# Reshaping a Nanobody Surface Against a HigA-Family Antidote Protein

The target is a bacterial addiction module antidote protein of the HigA family, the antitoxin half of a toxin–antitoxin pair. The sequence may be one domain of it.

Target sequence: MSLRDPTRRPTHPGAVLREDVFPELGMTQTEFAKRLLVSRLTVSELLHEKRGLSTELAARIARLTNTTPQSWLRMQEALDLWRVHQNRQQLAQIKPLAVAG

The binder is a nanobody, a single antibody domain that reaches its target mainly through three loops, CDR1, CDR2 and CDR3.

Starting binder sequence: QVQLQESGGGLVQAGGSLRLSCAASGQTFSINVMGWFRQAPGKEREFVALINIDDGKTYYADSVQGRFTISRDNAETTVYLQMNSLKPEDTAVYYCAASFLPRRVLNGRPAYWGQGTQVTVSS

Modelled complex:
Amino acid sequence: MSLRDPTRRPTHPGAVLREDVFPELGMTQTEFAKRLLVSRLTVSELLHEKRGLSTELAARIARLTNTTPQSWLRMQEALDLWRVHQNRQQLAQIKPLAVAG
Amino acid sequence: QVQLQESGGGLVQAGGSLRLSCAASGQTFSINVMGWFRQAPGKEREFVALINIDDGKTYYADSVQGRFTISRDNAETTVYLQMNSLKPEDTAVYYCAASFLPRRVLNGRPAYWGQGTQVTVSS
């Protein structure tokens, strides 16, 4: 795996769902939401990248699409860590413990 | 997005071996599967092999089963195609392909394509 540029925003999992996955499913957003047992608003917000993936939502999507929750959550984790990196000066207030010799 | 770069193509005699590599770069967490297609002159592009990056599960076209092995390098988002017992009919341009959804690759509609590397097997 190539070294990642920590200033580059990772792909939102909603973008992958919208562009890679959803076109292959042959169903409407309403039908997708019904099968996931979530609201249509939840699906719409995810597809528009206004909502992140919880562990439960990732598991529901993975089960319906024959993918793994880990593959979805890996994207969400990368995005979350990128956001933390953008605020890394706040982390500098936390002093690391000394490494015992 | 994701860029795919193939390498390792060349000229080899029938019965010989060759190893292709494909390195993915960019937003690589957005892909779950990588694989290979090939296109001989005057023919349609055809599926060769696929590996799921998460679980390592592999799929092969019947024409290459037992002769080709797809594998991965977890550290670099790189896949390899080891091609043994090569035949003149394996001559083609080999393309790396990738997607998030495995069905896209199996159906010949991957999200990403490489530029291809030529493999020529002489008799």
């Amino acid at each position: 795996m190539s070294l990642r540029d920590p200033t580059r925003r990772p792909t939102h999992p909603g973008a992958v769902l919208r562009e890679d996955v959803f076109p292959e499913l042959g169903m409407t957003q309403t039908e997708f939401a019904k099968r996931l047992l979530v609201s249509r608003l939840t699906v719409s917000e995810l597809l528009h990248e206004k909502r992140g993936l919880s562990t439960e939502l990732a598991a529901r999507i993975a089960r319906l699409t024959n993918t793994t929750p880990q593959s979805w959550l890996r994207m969400q984790e990368a995005l979350d860590l990128w956001r933390v990196h953008q605020n890394r000066q706040q982390l500098a207030q936390i002093k690391p413990l000394a490494v015992a010799g | 997005q994701v860029q795919l770069q193939e390498s390792g193509g060349g000229l080899v005699q029938a019965g010989g071996s060759l190893r292709l590599s494909c390195a993915a770069s960019g937003q690589t967490f957005s892909i779950n599967v990588m694989g290979w297609f090939r296109q001989a002159p005057g023919k349609e592009r055809e599926f060769v092999a696929l590996i799921n990056i998460d679980d390592g599960k592999t799929y092969y076209a019947d024409s290459v089963q037992g002769r080709f092995t797809i594998s991965r390098d977890n550290a670099e988002t790189t896949v390899y195609l080891q091609m043994n017992s090569l035949k003149p009919e394996d001559t083609a341009v080999y393309y790396c392909a990738a997607s998030f959804l495995p069905r896209r690759v199996l159906n010949g509609r991957p999200a990403y394509w490489g530029q291809g590397t030529q493999v020529t097997v002489s008799s």

Residues are numbered sequentially along each chain. The site on the target combines helical residues (Val16, Glu19, Asp20, Val21, Glu24, Leu25, Thr65, Ser71, Trp72, Arg74, Met75, Ala78) with loop residues (Arg8, Arg9, Pro10, Thr11, Thr67). It therefore offers a greasy patch, an acidic stretch and some basic residues close together.

All structures and outcomes here are computed, not measured. Each candidate is compared with the baseline, the best design so far, and replaces it only if predicted to bind better.

## p.Asn52Arg with p.Phe100Leu

This candidate carries one mutation in CDR2 and one in CDR3, and its predicted affinity falls sharply. In the baseline, binder Asn52 has no steady target contact, while Phe100 lies against target Val16, Asp20, Val21, Ser71, Trp72 and Met75, and its backbone hydrogen-bonds to Asp20. The model finds no reliable placement for the candidate. Leucine is greasy but smaller and not aromatic, which may matter, though the pair cannot be separated.

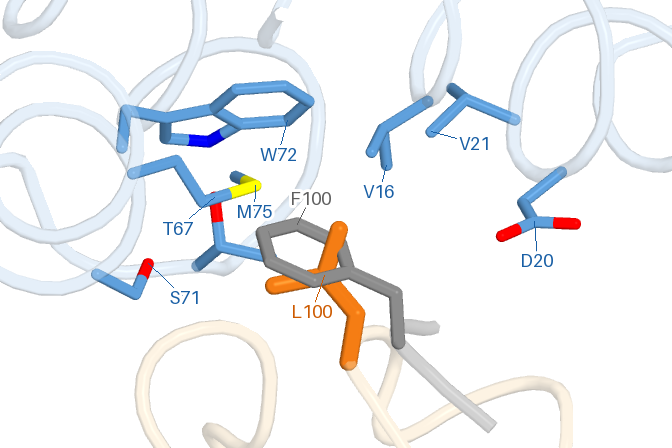
Binder p.Phe100Leu, with the old side chain in gray, the new one in orange and target residues, including Val16, Trp72 and Met75, in blue. Each close-up shows one of several predicted models, with close polar atoms joined by dashes; the text goes by what most predictions agree on, which may be fewer bonds.

## p.Phe100Asn

Asparagine alone at CDR3 position 100 is predicted to be very harmful, so the baseline stays. Phe100 fills a mostly greasy patch around target Val16, Val21, Trp72 and Met75. Asparagine is small and polar, so it probably cannot replace that contact. The candidate's own pose is too uncertain to read.

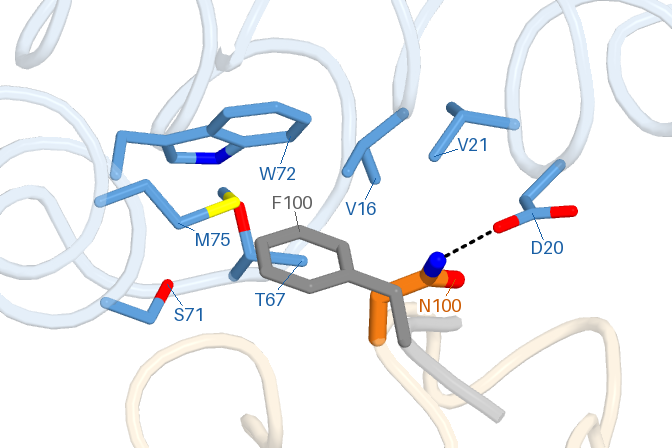
Binder p.Phe100Asn beside target Val16, Asp20, Val21, Trp72 and Met75.

## p.Phe29Met with p.Arg104Asn

Joining a CDR1 mutation to one in CDR3, this candidate is computed to be strongly unfavorable. Baseline Phe29 touches target Met1, Arg74 and Ala78. The Arg104 side chain hydrogen-bonds to the backbone of Glu19 and Asp20 and lies against Asp20 and Glu24. Asparagine lacks arginine's positive charge and reach, a plausible handicap beside these acids. With no dependable pose, the share owed to each mutation stays unknown.

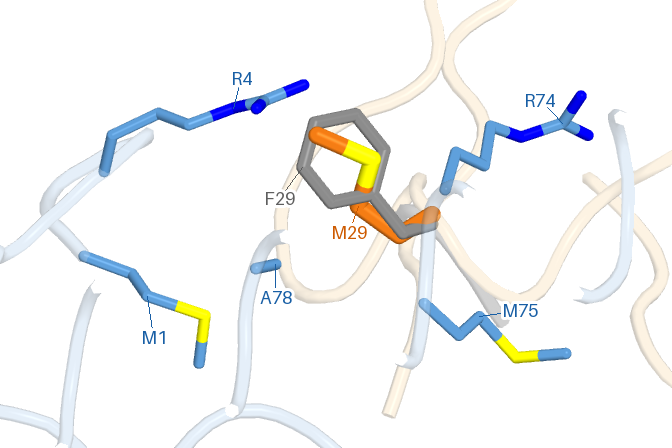
Binder p.Phe29Met near target Met1, Arg74, Met75 and Ala78.

## p.Phe100Asp

The candidate with aspartate at position 100 is predicted to bind much worse, and the baseline is kept. The mutation trades an aromatic ring for a small negative charge, next to target Asp20 and the greasy surface of Val16, Val21 and Trp72. Both the lost ring and the like charge probably count against it, but no trustworthy pose shows where the new side chain goes.

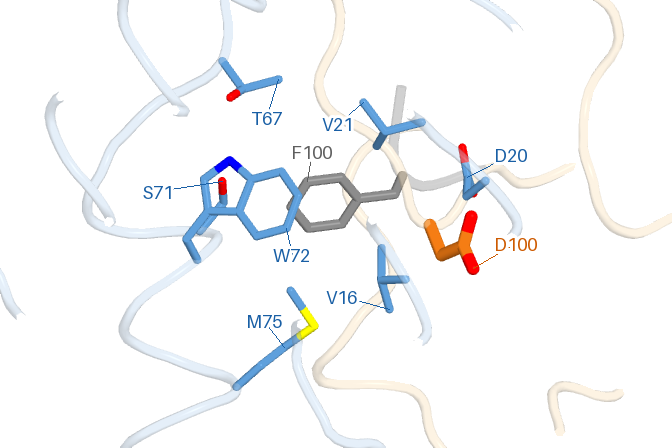
Binder p.Phe100Asp laid onto the earlier design's pose, near target Val16, Asp20, Trp72 and Met75.

## p.Arg104His

Predicted affinity drops heavily when histidine replaces Arg104 in CDR3. Here the mutation stands alone, so the loss belongs to this position. Arginine bonds to the backbone of target Glu19 and Asp20 and rests against Asp20 and Glu24. Histidine is shorter and less reliably charged, so it is likely a poorer partner for this acidic stretch. The modelled complex is not confident enough to show its contacts.

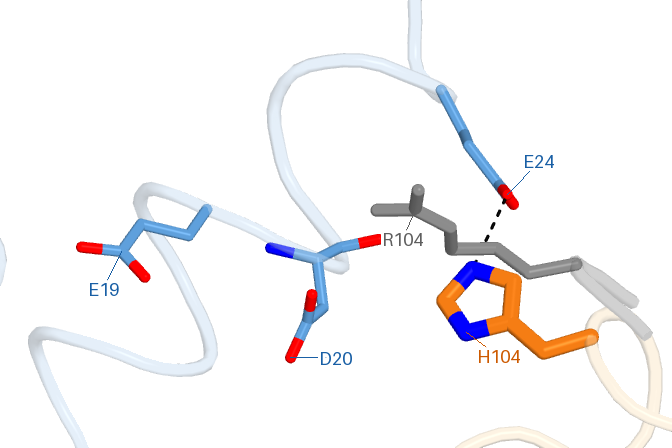
Binder p.Arg104His beside target Glu19, Asp20 and Glu24.

## p.Phe100Arg

Arginine at position 100 is computed to be highly unfavorable, leaving the baseline unchanged. The side chain is long and could in principle attract target Asp20, but it is charged where phenylalanine meets Val16, Val21, Trp72 and Met75. Size and a favorable charge apparently do not make up for the lost aromatic surface. Again, the model offers no firm pose.

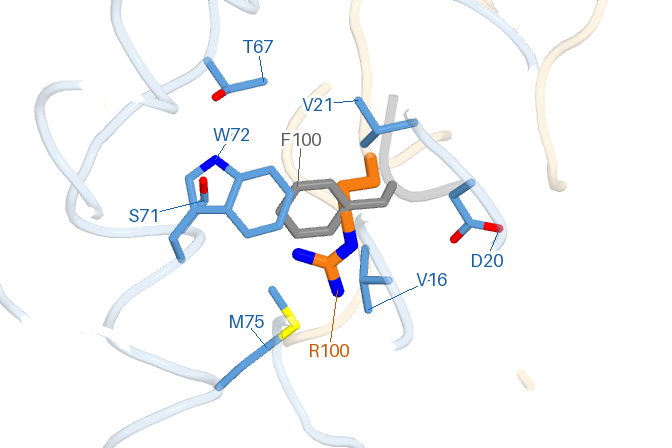
Binder p.Phe100Arg facing target Val16, Asp20, Val21, Trp72 and Met75.

## p.Phe29Asp with p.Phe100Ile

This double candidate is predicted to bind far worse, even though its contacts can be read. Asp29 forms a salt bridge with target Arg4 and touches Arg74 and Met75. Ile100, however, keeps only Val16 and Trp72, and the backbone bond to Asp20 is gone. Nearby, Gln27 loses its contact with Thr11 and its bond to that residue's backbone, and Ser30 also leaves Thr11. Gln27 gains Arg8, while Asn32 gains Ser71 and a bond to Thr68. The smaller, non-aromatic isoleucine may explain part of the loss, but the mutations are not tested apart.

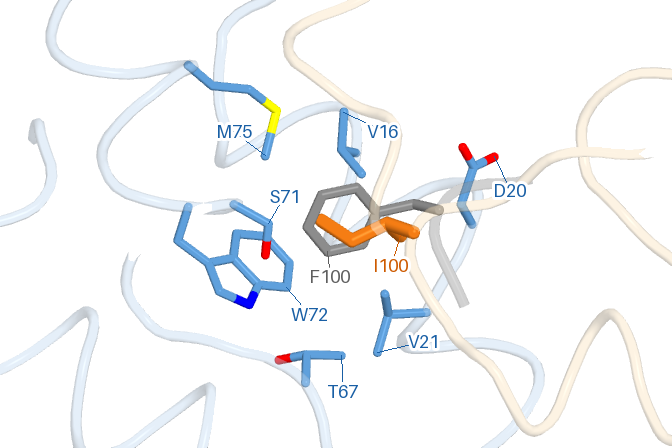
Binder p.Phe100Ile with target Val16, Asp20, Val21, Trp72 and Met75.

## p.Gly26Trp with p.Ala111His

Two larger side chains enter here, one in CDR1 and one in CDR3, and the candidate is predicted to be severely harmful. In the baseline, Gly26 only grazes target Arg8, and Ala111 makes an equally light contact with Asp20. Added bulk at either place may disturb the fit. Without a dependable pose, the cause cannot be assigned.

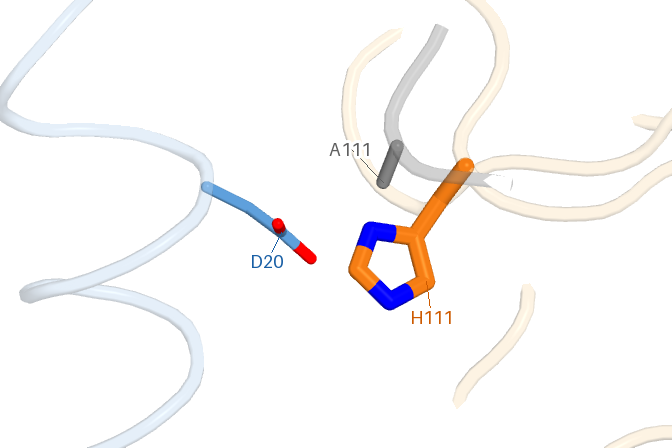
Binder p.Ala111His near target Asp20.

## p.Phe100Ser with p.Arg104Lys

Predicted affinity falls by a large margin with these two CDR3 mutations. Serine gives up the ring that covers target Val16, Val21, Trp72 and Met75. Lysine keeps the positive charge of Arg104 near Asp20 and Glu24. Serine's small, polar side chain is a likely weakness, but the pair leaves lysine's own effect open, and the pose is unreliable.

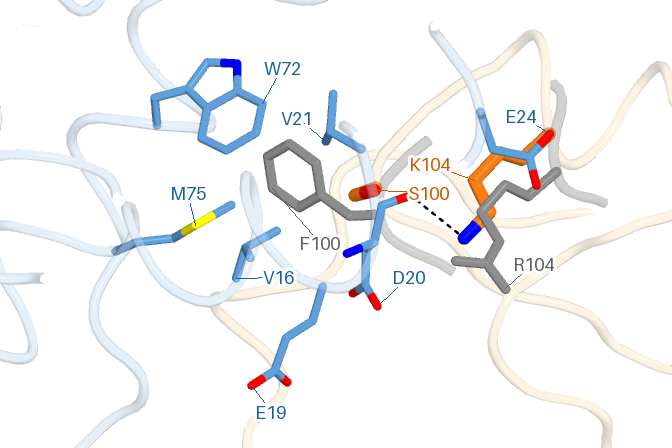
Binder p.Phe100Ser and p.Arg104Lys near target Val16, Glu19, Asp20, Glu24 and Trp72.

## p.Arg103His

Histidine at CDR3 position 103 is predicted to be very harmful, and the baseline holds. The Arg103 side chain hydrogen-bonds to the backbone of target Glu24, whereas His103 has no steady contact. Its shorter side chain is a likely reason. Elsewhere, Asn32 loses its bond to Arg74 and Phe100 loses its contact with Val21.

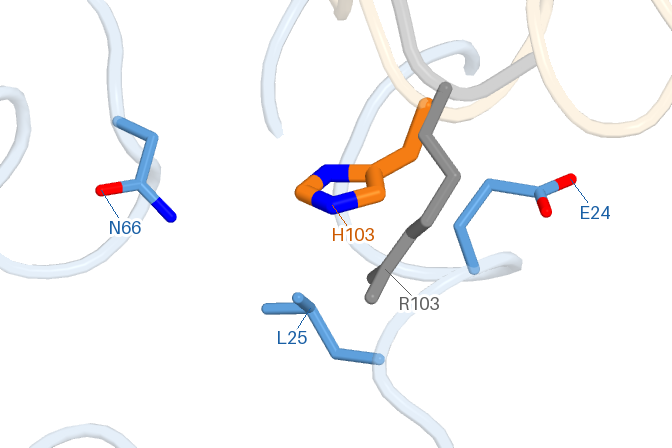
Binder p.Arg103His near target Glu24, Leu25 and Asn66.

## p.Ala111Pro

Proline at CDR3 position 111 is computed to be unfavorable, by a plain rather than a large margin. The residue itself still only brushes target Asp20. Around it, Arg104 gains salt bridges with Asp20 and Glu24, and the Phe29 backbone gains a bond to Arg74. Against this, Phe100 loses both its contact with Asp20 and its backbone bond there, and Ser30 leaves Thr11. Proline's rigidity may shift the loop, though the mixed contacts do not settle the matter.

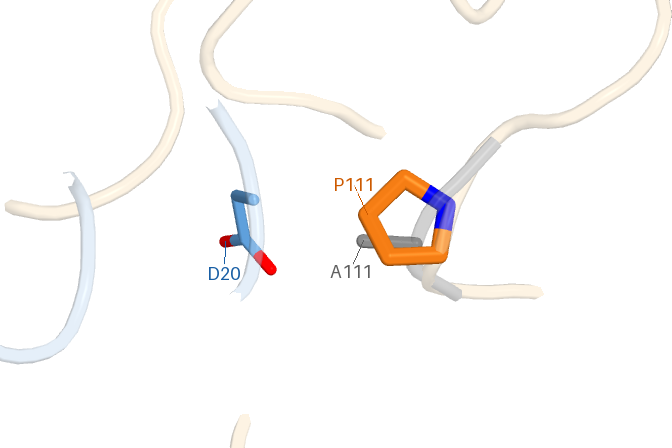
Binder p.Ala111Pro near target Asp20.

## p.Phe29Arg

With arginine at CDR1 position 29, the candidate is predicted to bind better and becomes the new baseline. Phe29 touches target Met1, Arg74 and Ala78. Arg29 keeps the last two, gives up Met1, and its backbone hydrogen-bonds to Arg74. The new charge sits near a target residue of like charge, so the contacts do not clearly explain the gain.

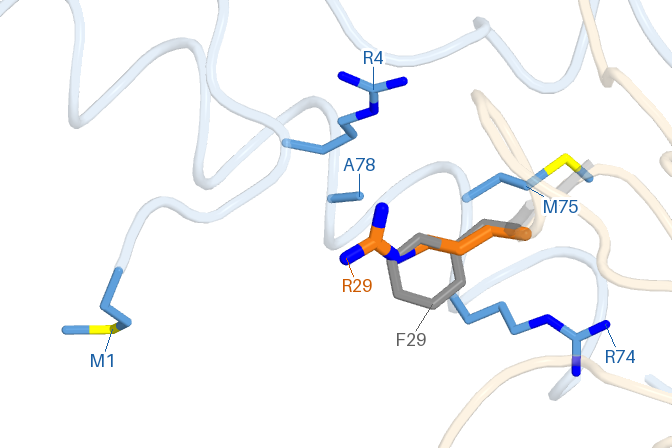
Binder p.Phe29Arg near target Met1, Arg4, Arg74 and Ala78.

## p.Gln27Glu

Glutamate at CDR1 position 27 is predicted to be harmless, with affinity about the same, so the baseline is not replaced. Both side chains touch target Pro10 and Thr11 and hydrogen-bond to Thr11, including its backbone. Glutamate loses only the bond to the backbone of Arg9. The similar size and polarity of the two residues probably account for the small effect.

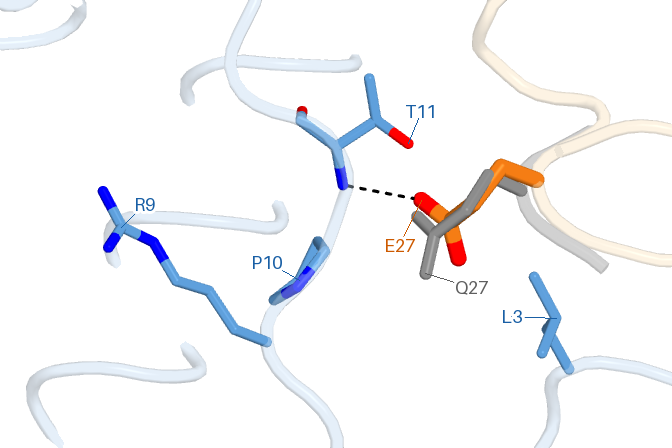
Binder p.Gln27Glu near target Leu3, Arg9, Pro10 and Thr11.

## p.Arg29Phe with p.Phe100Gly

This candidate restores phenylalanine at position 29 and places glycine at 100, and it is predicted to bind much worse. In the current baseline, Phe100 also reaches target Thr67, alongside Val16, Asp20, Val21, Ser71, Trp72 and Met75. Glycine has no side chain to cover that surface, a probable reason for much of the loss. The pose is unclear and the mutations come together, so the split is uncertain.

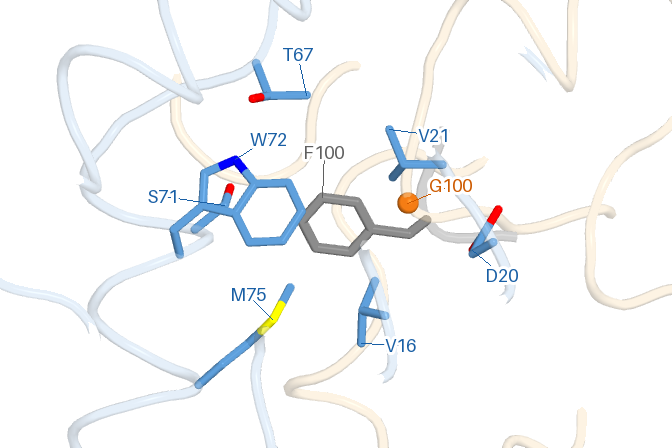
Binder p.Phe100Gly near target Val16, Val21, Thr67, Trp72 and Met75.

## p.Phe100Trp

Tryptophan at position 100 lowers predicted affinity plainly, though not drastically. It keeps contact with target Val16, Asp20, Ser71, Trp72 and Met75, as well as the backbone bond to Asp20, but loses Val21 and Thr67. Asn107 gains a bond to Glu24, while Gln27 leaves Pro10 and Thr11 and Arg29 leaves Arg74. Tryptophan is aromatic but larger, so it may fit this space less well.

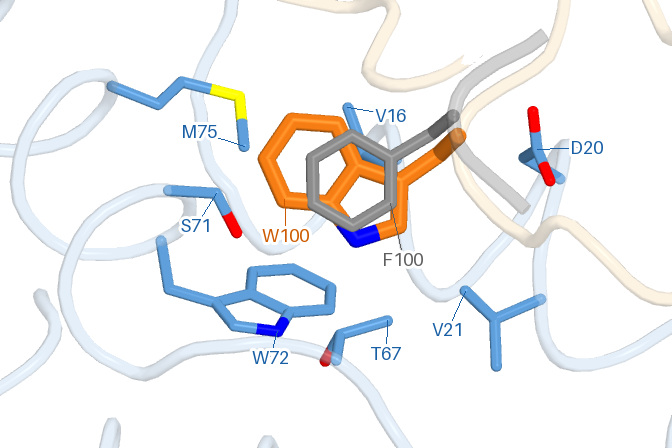
Binder p.Phe100Trp near target Val16, Asp20, Val21, Thr67 and Trp72.

## p.Arg29Phe with p.Phe100Val

Again phenylalanine returns at position 29, now with valine at 100, and the candidate is computed to be strongly unfavorable. Valine is greasy, as target Val16, Val21 and Trp72 would seem to favor, but it is small and lacks a ring. That may be the main weakness, yet the reversal at 29 clouds the reading and no firm pose is available.

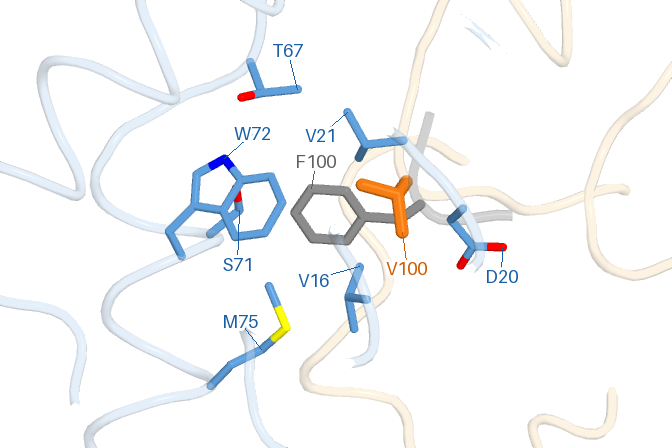
Binder p.Phe100Val near target Val16, Val21, Trp72 and Met75.

## p.Ser30Ile with p.Asn32Thr

These two CDR1 mutations together raise predicted affinity, and the candidate becomes the new baseline. Ser30 only skims target Thr11, Val16 and Met75, while Ile30 rests firmly against all three. Asn32 hydrogen-bonds to Arg74, whereas Thr32 has just light contact with Ser71 and Arg74. Arg29 also gains Met75. Isoleucine's greasy side chain plausibly suits Val16 and Met75, but neither mutation is tested alone.

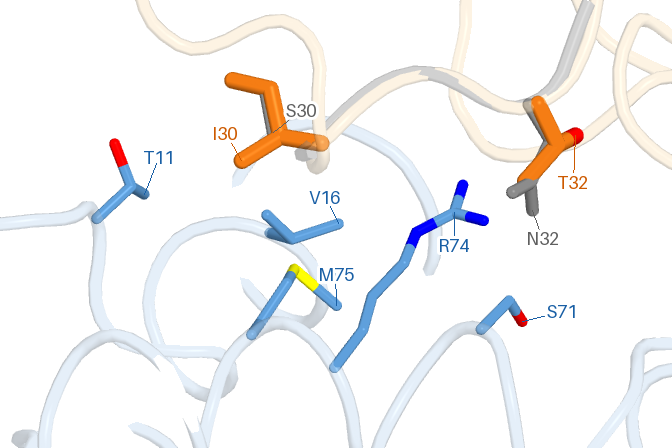
Binder p.Ser30Ile and p.Asn32Thr near target Thr11, Val16, Ser71, Arg74 and Met75.

## p.Phe100Val

Valine at position 100, now by itself, is predicted to be very harmful, and the baseline remains. With position 29 untouched, the loss belongs to this mutation. Phe100 covers target Val16, Val21, Thr67, Trp72 and Met75. Valine is greasy too, so its smaller size and missing ring are the likely shortfall, although the pose is too uncertain to confirm it.

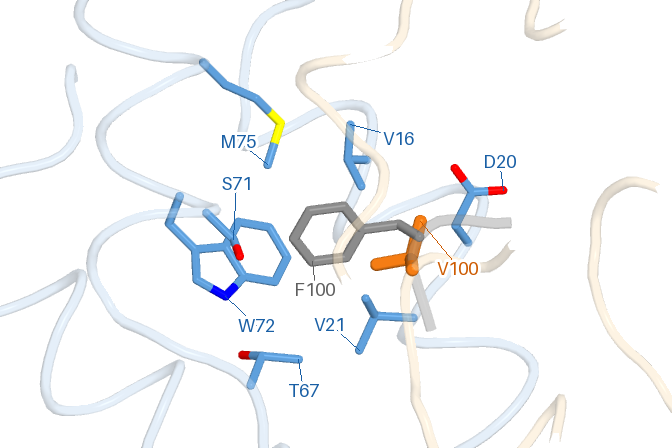
Binder p.Phe100Val in the later design, near target Val16, Val21, Thr67, Trp72 and Met75.

## The final design

The best design carries p.Phe29Arg, p.Ser30Ile and p.Asn32Thr, and is predicted to bind better than the start.

Final binder sequence: QVQLQESGGGLVQAGGSLRLSCAASGQTRIITVMGWFRQAPGKEREFVALINIDDGKTYYADSVQGRFTISRDNAETTVYLQMNSLKPEDTAVYYCAASFLPRRVLNGRPAYWGQGTQVTVSS

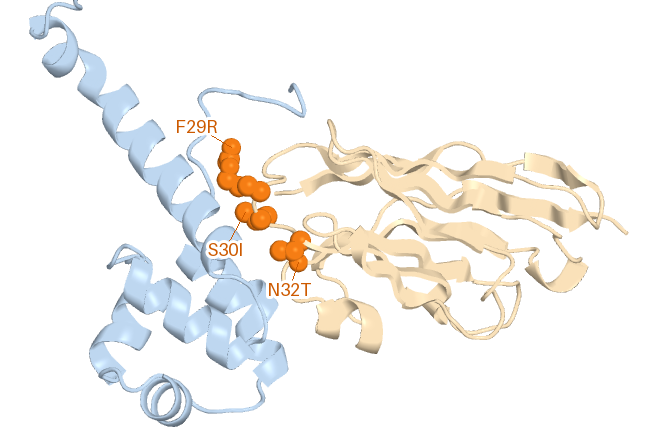
The whole final complex, with the target in pale blue, the binder in pale orange and the side chains that differ from the start as orange spheres.

## What this target wants from a binder

The predictions favor phenylalanine at binder position 100, against target Val16, Val21, Trp72 and Met75. Every replacement tried there fares worse. Asparagine, aspartate, arginine and valine each cause a large predicted loss alone, and tryptophan a smaller one. Leucine, isoleucine, serine and glycine appear only in losing pairs. An aromatic ring of the right size seems to be needed, not just any greasy or large side chain.

Beside the acidic stretch of Glu19, Asp20 and Glu24, the predictions favor keeping arginine at 103 and 104, since histidine is very harmful at either. Lysine and asparagine at 104 are tested only in pairs. Arg109, which forms a salt bridge with Glu24, and Leu101, which lies against Val21 and Glu24, are untested but belong to the same predicted interface, as does Asp54, paired with Arg74.

In CDR1, arginine is favored over phenylalanine at 29, for reasons the contacts leave open. Isoleucine at 30 with threonine at 32 is favored as a pair, with greasy contact at 30 the likelier benefit. Position 27 accepts glutamine or glutamate, both polar and able to bond with Thr11. At 111, proline is best avoided, and histidine is doubtful because it is seen only alongside p.Gly26Trp.